Client: The site on this DUF2911 domain-containing protein combines a largely greasy helix with loops bearing arginines and polar groups. How can a 66-residue minibinder satisfy both?

The target: MNVSRSMAVLRTTILAALLLACEFPTIAQQPILSPRDSVQMRLNGKRIFIDYGRPSMRGRVIMGGLVPYTRWWRTGANEATSFKTDADLFIGDSLVPKGEYTLYTFPSAKQWKLVVNRQTGQWGTIYTPELDLVRVGMYTRKLRKAVEKFTIRLEKTGKTTGILHLIWEKTDVWVPFRLAPNDVTKAQR

The starting binder: MNIKEAQIIHTITVILITAYNVYKMLTTKDEKKTEAIILLTVIQGLKVQKEYRKIVKELREIEEDQ

Structure prediction before any mutation:
Amino acid sequence: MNVSRSMAVLRTTILAALLLACEFPTIAQQPILSPRDSVQMRLNGKRIFIDYGRPSMRGRVIMGGLVPYTRWWRTGANEATSFKTDADLFIGDSLVPKGEYTLYTFPSAKQWKLVVNRQTGQWGTIYTPELDLVRVGMYTRKLRKAVEKFTIRLEKTGKTTGILHLIWEKTDVWVPFRLAPNDVTKAQR
Amino acid sequence: MNIKEAQIIHTITVILITAYNVYKMLTTKDEKKTEAIILLTVIQGLKVQKEYRKIVKELREIEEDQ
């Protein structure tokens, strides 16, 4: 093999190595499409805190598409939607003791259900139905303007009452919640 | 397919393209063709890179909110 061919082979091999090396940082450093956000409120001094990933529509069909009407939905992006409460709550008519949970939903054209699940810290695609605490019926409101980025909102409606909103596209799905009475534990003290 | 599998397939593809073009360089009777083969390798490499980046972007979108 003469010097000219050896140099051509070397140049080709170096180009291939550089091409492959270019992709390692790109994969590791890709920007997050769905940043985390959080929302909180206090009811009678008790903290309620939600941490979640916020996916955007990005020109996609959301309701009945990305948000399926035929199965559970992760109700966020990336890591699972975290729900923490310092107080026992009634969400709708279902008791949720103080603690940490994951929120999922069963979206529906008729009635959405909120799932409060005992698993925490997992990726949002991991759903263990055996760890469901409650499944709660929700209400739906149509919006005039589409909301591009998935939004969880806590609305305070009284000293001990609020509304949880899940908002995306032209749909606001909501359920009222309130502090549960602290009757059994206090009576025993 | 996940992103790690896509990366492995991409790596194998680049290695195979490079190996084939090196083989052509070593077996051609016309030494002037080696410069043409280098240019071909660059073009093929850039096309493979473009397709790989498109696939990874789509897989990341699925992973984040699917």

Consultant: It offers two helices, and each round changes the best binder so far, the reference. The structures are predictions, and every binding verdict is computed from their interfaces rather than measured.

Client: Does I38V, in the binder's second helix, favour binding or disfavour it?

Consultant: Favours it, by prediction, so it enters the reference. Both side chains rest on target Ala8, suggesting the smaller fits more comfortably. Binder Arg60 also gains a hydrogen bond to target Pro31's backbone.

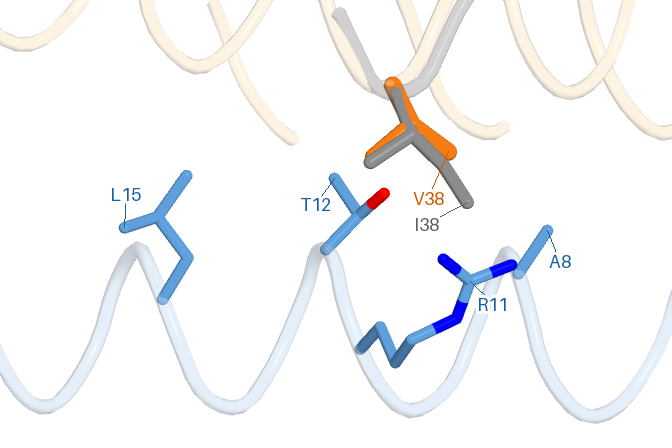
I38V beside target Ala8, Arg11, Thr12 and Leu15, with the old side chain gray, the new orange and the target blue. Only one of the repeated predictions is pictured each time, with dashes for its possible hydrogen bonds; the text follows the consensus of the predictions, so the two can differ.

Client: Tell me whether V38L affects binding.

Consultant: It seems to: predicted binding weakens. No reliable pose emerges, but leucine's length and shape may crowd target Ala8 where valine fits.

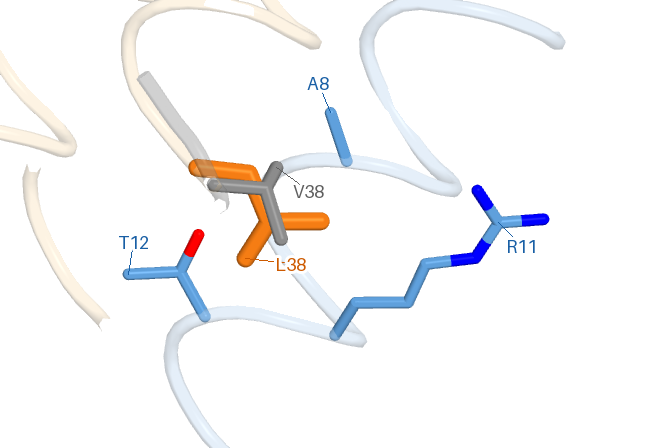
V38L with target Ala8, Arg11 and Thr12.

Client: Characterise the effect of T34Y with E64Q, both in the second helix.

Consultant: Very unfavourable: predicted binding falls sharply, with no dependable pose. In the reference, Thr34 only grazes target Arg5 and Ala8, while Glu64 hydrogen-bonds to target Leu33, Ser34, Arg74 and Asn78. Added bulk or lost charge could be responsible.

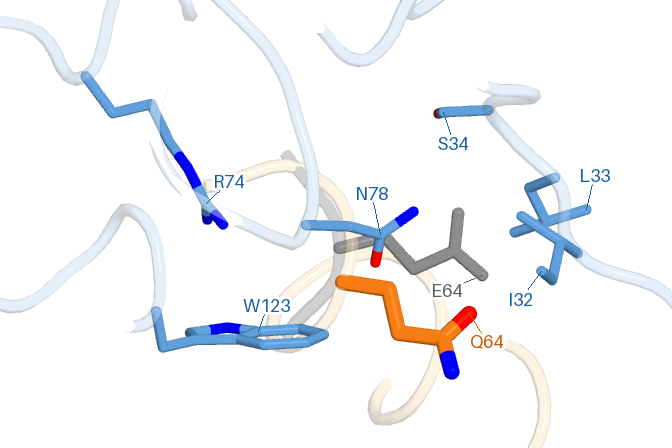
E64Q laid onto the earlier pose, near target Leu33, Ser34, Arg74 and Asn78.

Client: Is binding preserved, improved or reduced following I62K?

Consultant: Roughly preserved in the model, so the reference stands. Either residue hardly reaches target Arg74, which may explain the indifference. Binder Glu31 trades a hydrogen bond to target Ser4 for a salt bridge with Arg5.

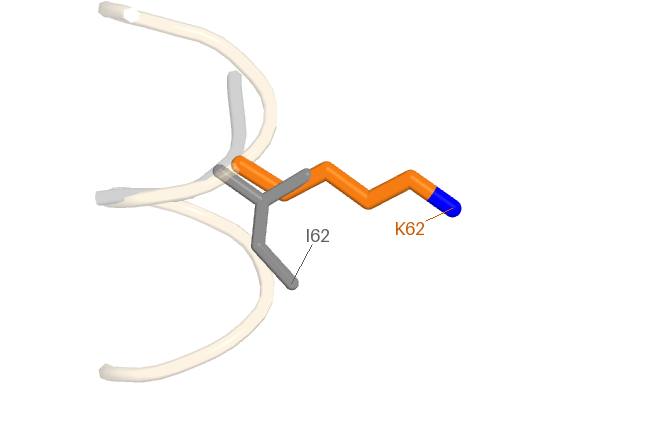
I62K, with no target residue close enough to draw.

Client: Is the D65N variant expected to keep, gain or lose binding?

Consultant: Likely to lose some. Asp65, ending the second helix, lies against target Pro55 and forms salt bridges with target Arg58 and Arg60. Asparagine yields no trustworthy pose; similar in size but neutral, it suggests the charge matters.

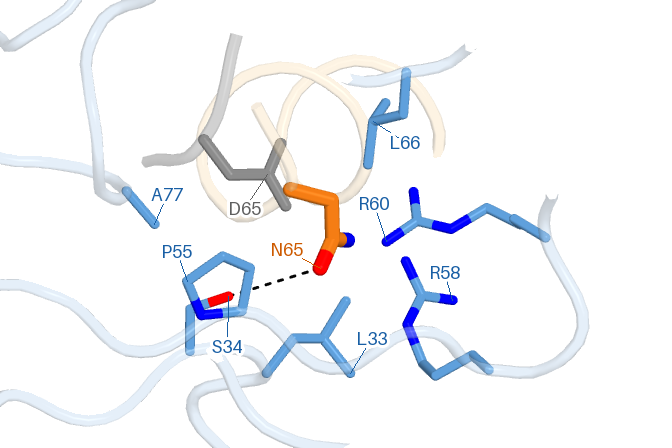
D65N with target Pro55, Arg58 and Arg60.

Client: Do Q7E and D65E together favour binding or disfavour it?

Consultant: Disfavour it, the prediction says, and the pose is uncertain. Glutamate retains the charge at 65 but may overshoot the target's arginines. However, first-helix Gln7, which leans on target Phe24, also turns acidic, so blame cannot be assigned.

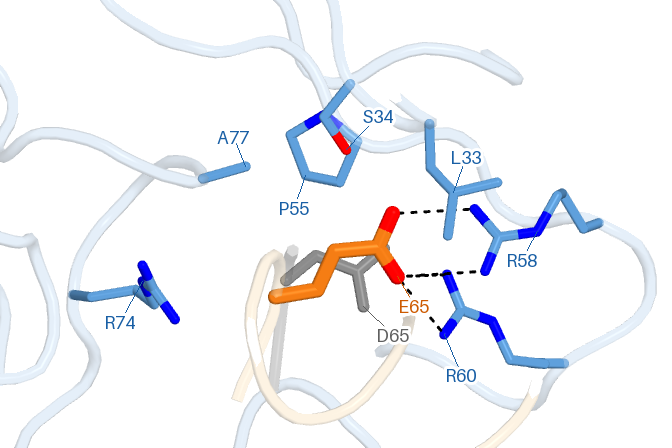
D65E with target Pro55, Arg58 and Arg60.

Client: Tell me whether V22L with T34D affects binding.

Consultant: It seems to: predicted binding improves, and both carry forward. In the first helix, Leu22 keeps valine's contact with target Val9 and reaches Thr12, which binder Met25 relinquishes. Asp34 turns a glancing contact with target Arg5 into a salt bridge. Either or both could help.

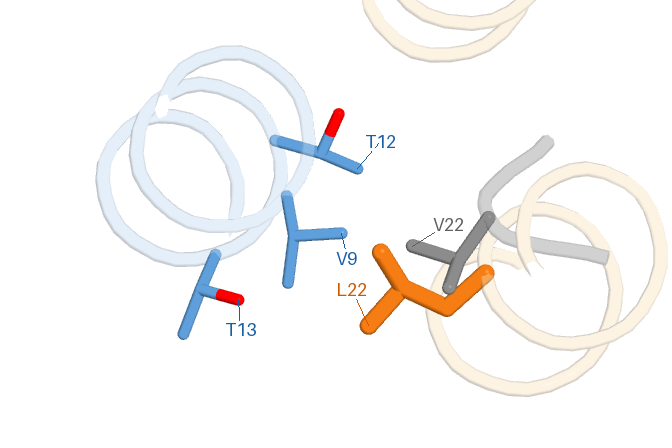
V22L with target Val9, Thr12 and Thr13.

Client: Characterise the effect of E64L.

Consultant: Strongly unfavourable: modelled binding suffers, and no pose is convincing. Glu64 nestles against target Ile32, Leu33 and Asn78, but leucine, though suited to greasy neighbours, cannot supply its side-chain hydrogen bonds.

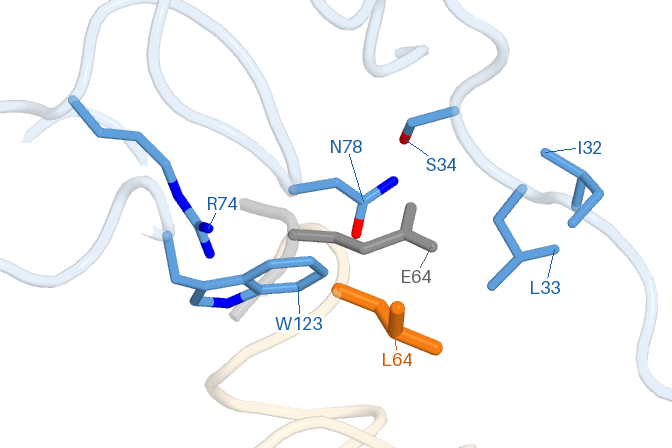
E64L with target Ile32, Leu33, Ser34 and Asn78.

Client: Is binding preserved, improved or reduced following E64S?

Consultant: Greatly reduced in the prediction, again without a settled pose. Serine can hydrogen-bond, but probably lacks the reach and charge that glutamate brings to target Leu33 and Ser34.

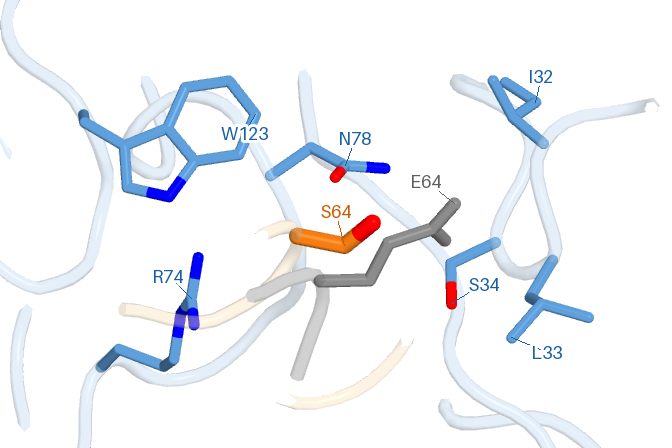
E64S laid onto the earlier pose, near target Leu33, Ser34 and Asn78.

Client: Should T28W, in the loop between the binder's helices, keep, gain or lose binding?

Consultant: It is predicted to lose some. Both residues hydrogen-bond to target Arg5 through their backbone, so the ring adds no contact. Distant binder Arg60 leaves target Leu33, but the contacts offer no clear explanation.

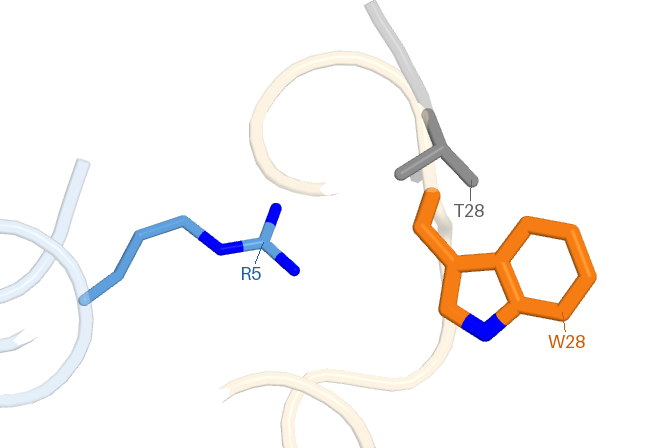
T28W with target Arg5.

Client: Does R60E, in the binder's second helix, favour binding or disfavour it?

Consultant: Disfavours it heavily in the model, leaving no credible pose. The arginine hydrogen-bonds to target Gln30 and lies against Leu33. Another acid beside binder Glu61, Glu63 and Glu64 might unsettle this end through repulsion.

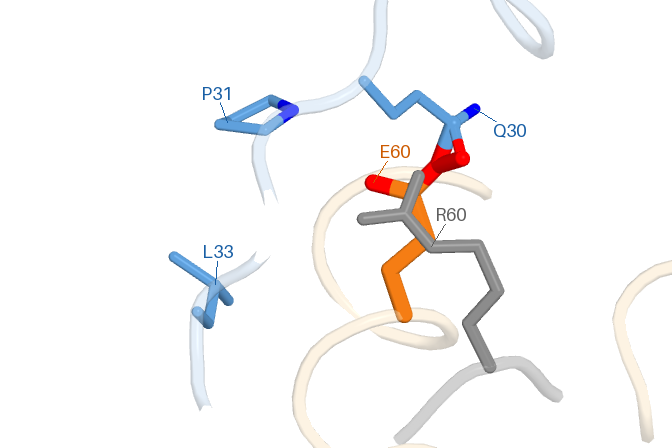
R60E with target Gln30, Pro31 and Leu33.

Client: Tell me whether G45I with E64Q affects binding.

Consultant: It seems to: computed binding weakens. Midway along the second helix, Ile45 meets target Ala16 and Leu19, where glycine only brushes Leu19. Gln64 retains contact with target Leu33 but none of glutamate's hydrogen bonds. That loss is the likelier cause, though neither change is isolated.

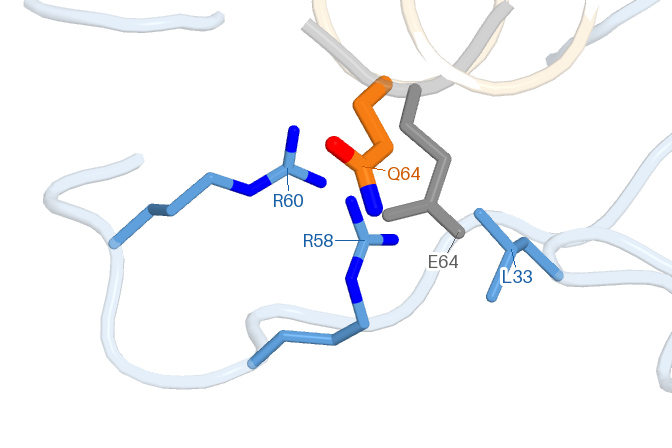
E64Q near target Leu33, Arg58 and Arg60, with the old binder laid onto the new pose.

Client: Characterise the effect of Y52F, in the same helix.

Consultant: Favourable: predicted binding improves, giving a new reference. Tyrosine contacts target Glu23; phenylalanine adds Thr26 and Ile27, perhaps settling closer without the hydroxyl. Glu23 swaps its bonds with binder Gln49 and Arg53 for hydrogen bonds with Gln7 and His10, while binder Ile3 reaches target Ile27.

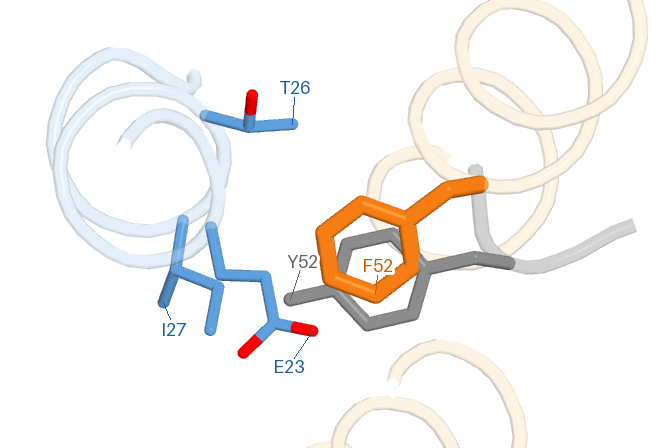
Y52F with target Glu23, Thr26 and Ile27.

Client: Is binding preserved, improved or reduced following L26S?

Consultant: Markedly reduced, by prediction. Leu26, late in the first helix, only skims target Met1, Arg5 and Val9, and serine skims just Arg5, which hardly explains the drop. Binder Ile3, Gln7 and His10 lose their new contacts, so leucine may help position the helix.

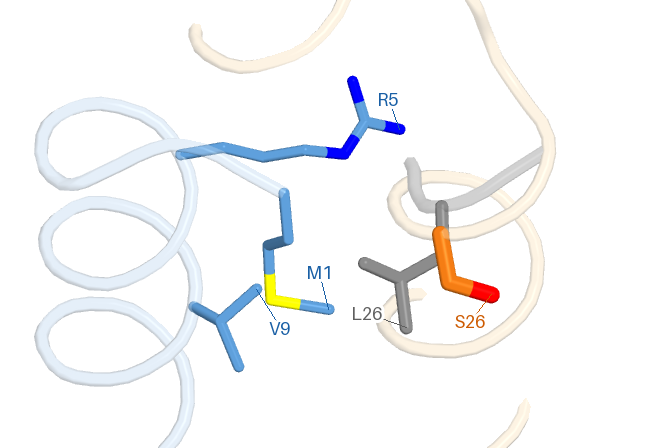
L26S with target Met1, Arg5 and Val9.

Client: Would you expect D65V to keep, gain or lose binding?

Consultant: Likely to lose a great deal. Valine keeps target Pro55 and adds Leu66 and Trp168, but forfeits both salt bridges; binder Glu63 and Gln66 also lose backbone hydrogen bonds. Greasy contact apparently cannot replace the acid.

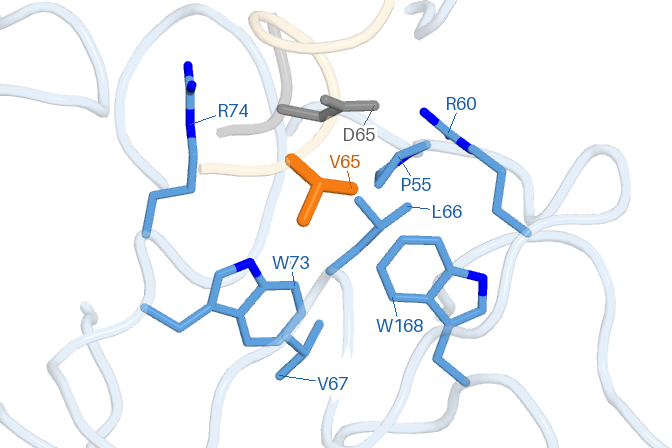
D65V with target Pro55, Arg60, Leu66 and Trp168.

Client: Does the binder change R60S favour binding or disfavour it?

Consultant: Favours it in the model, and serine joins the reference. By now the arginine merely rests on target Gln30, as serine does, so the contacts leave the gain unexplained. It does suggest that glutamate's trouble here is its negative charge, rather than arginine's absence.

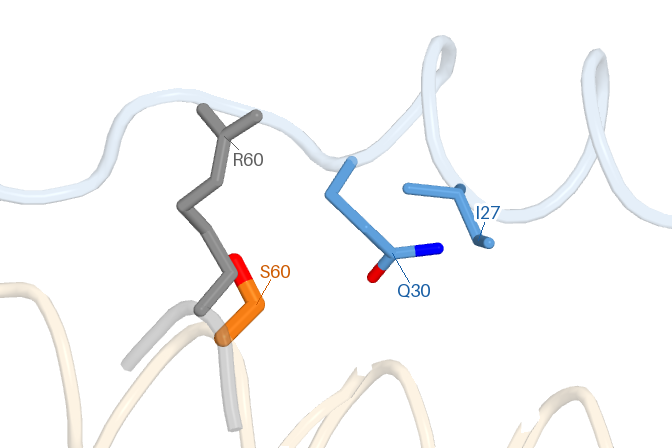
R60S with target Ile27 and Gln30.

Client: Tell me whether E64M affects binding.

Consultant: It seems to: predicted binding weakens drastically. Methionine has length but no carboxylate, and scarcely meets target Asn78. Glutamate's hydrogen bonds vanish, and neighbouring binder Glu63 and Asp65 lose contacts with target Arg74 and Pro55, respectively.

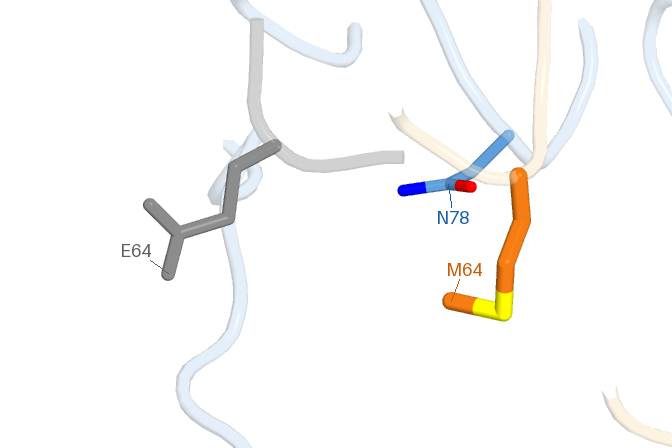
E64M near target Asn78, with the old binder laid onto the new pose.

Client: Which design comes out best?

Consultant: The one carrying V22L, T34D, I38V, Y52F and R60S. Its interface is confidently modelled, and its predicted binding far exceeds the starting binder's.

Its sequence: MNIKEAQIIHTITVILITAYNLYKMLTTKDEKKDEAIVLLTVIQGLKVQKEFRKIVKELSEIEEDQ

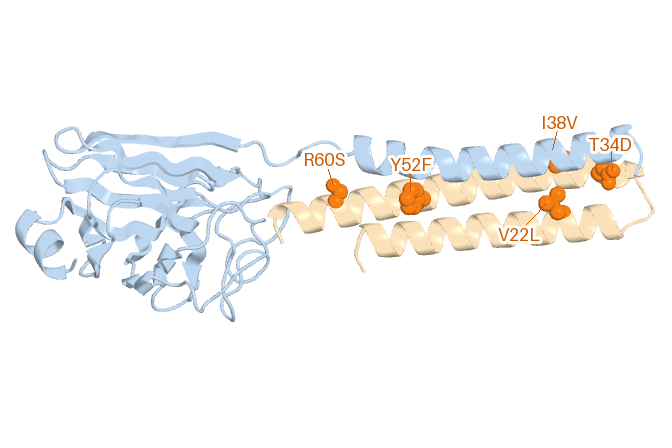
The final complex, target pale blue and binder pale orange, with side chains that differ from the start as orange spheres.

Client: So what does this target want?

Consultant: The predictions favour two acids at the binder's tip: Glu64 for hydrogen bonds to target Leu33 and Ser34, and Asp65 for target Arg58 and Arg60. Every variant altering either fares worse.

Along the target's helix, they favour well-fitted hydrophobic side chains: binder Val38 against Ala8, Phe52 against Thr26 and Ile27, and Leu22 against Val9 and Thr12. Leu22's support is shared with binder Asp34, which pairs with target Arg5. Binder Gln7 and His10 give target Glu23 polar partners.

Elsewhere on the binder, they favour keeping Leu26 and placing serine at 60, while 62 tolerates lysine. They argue against leucine at 38, tryptophan at 28, serine at 26, glutamate at 60 and, above all, trading the tip's acids for greasy side chains.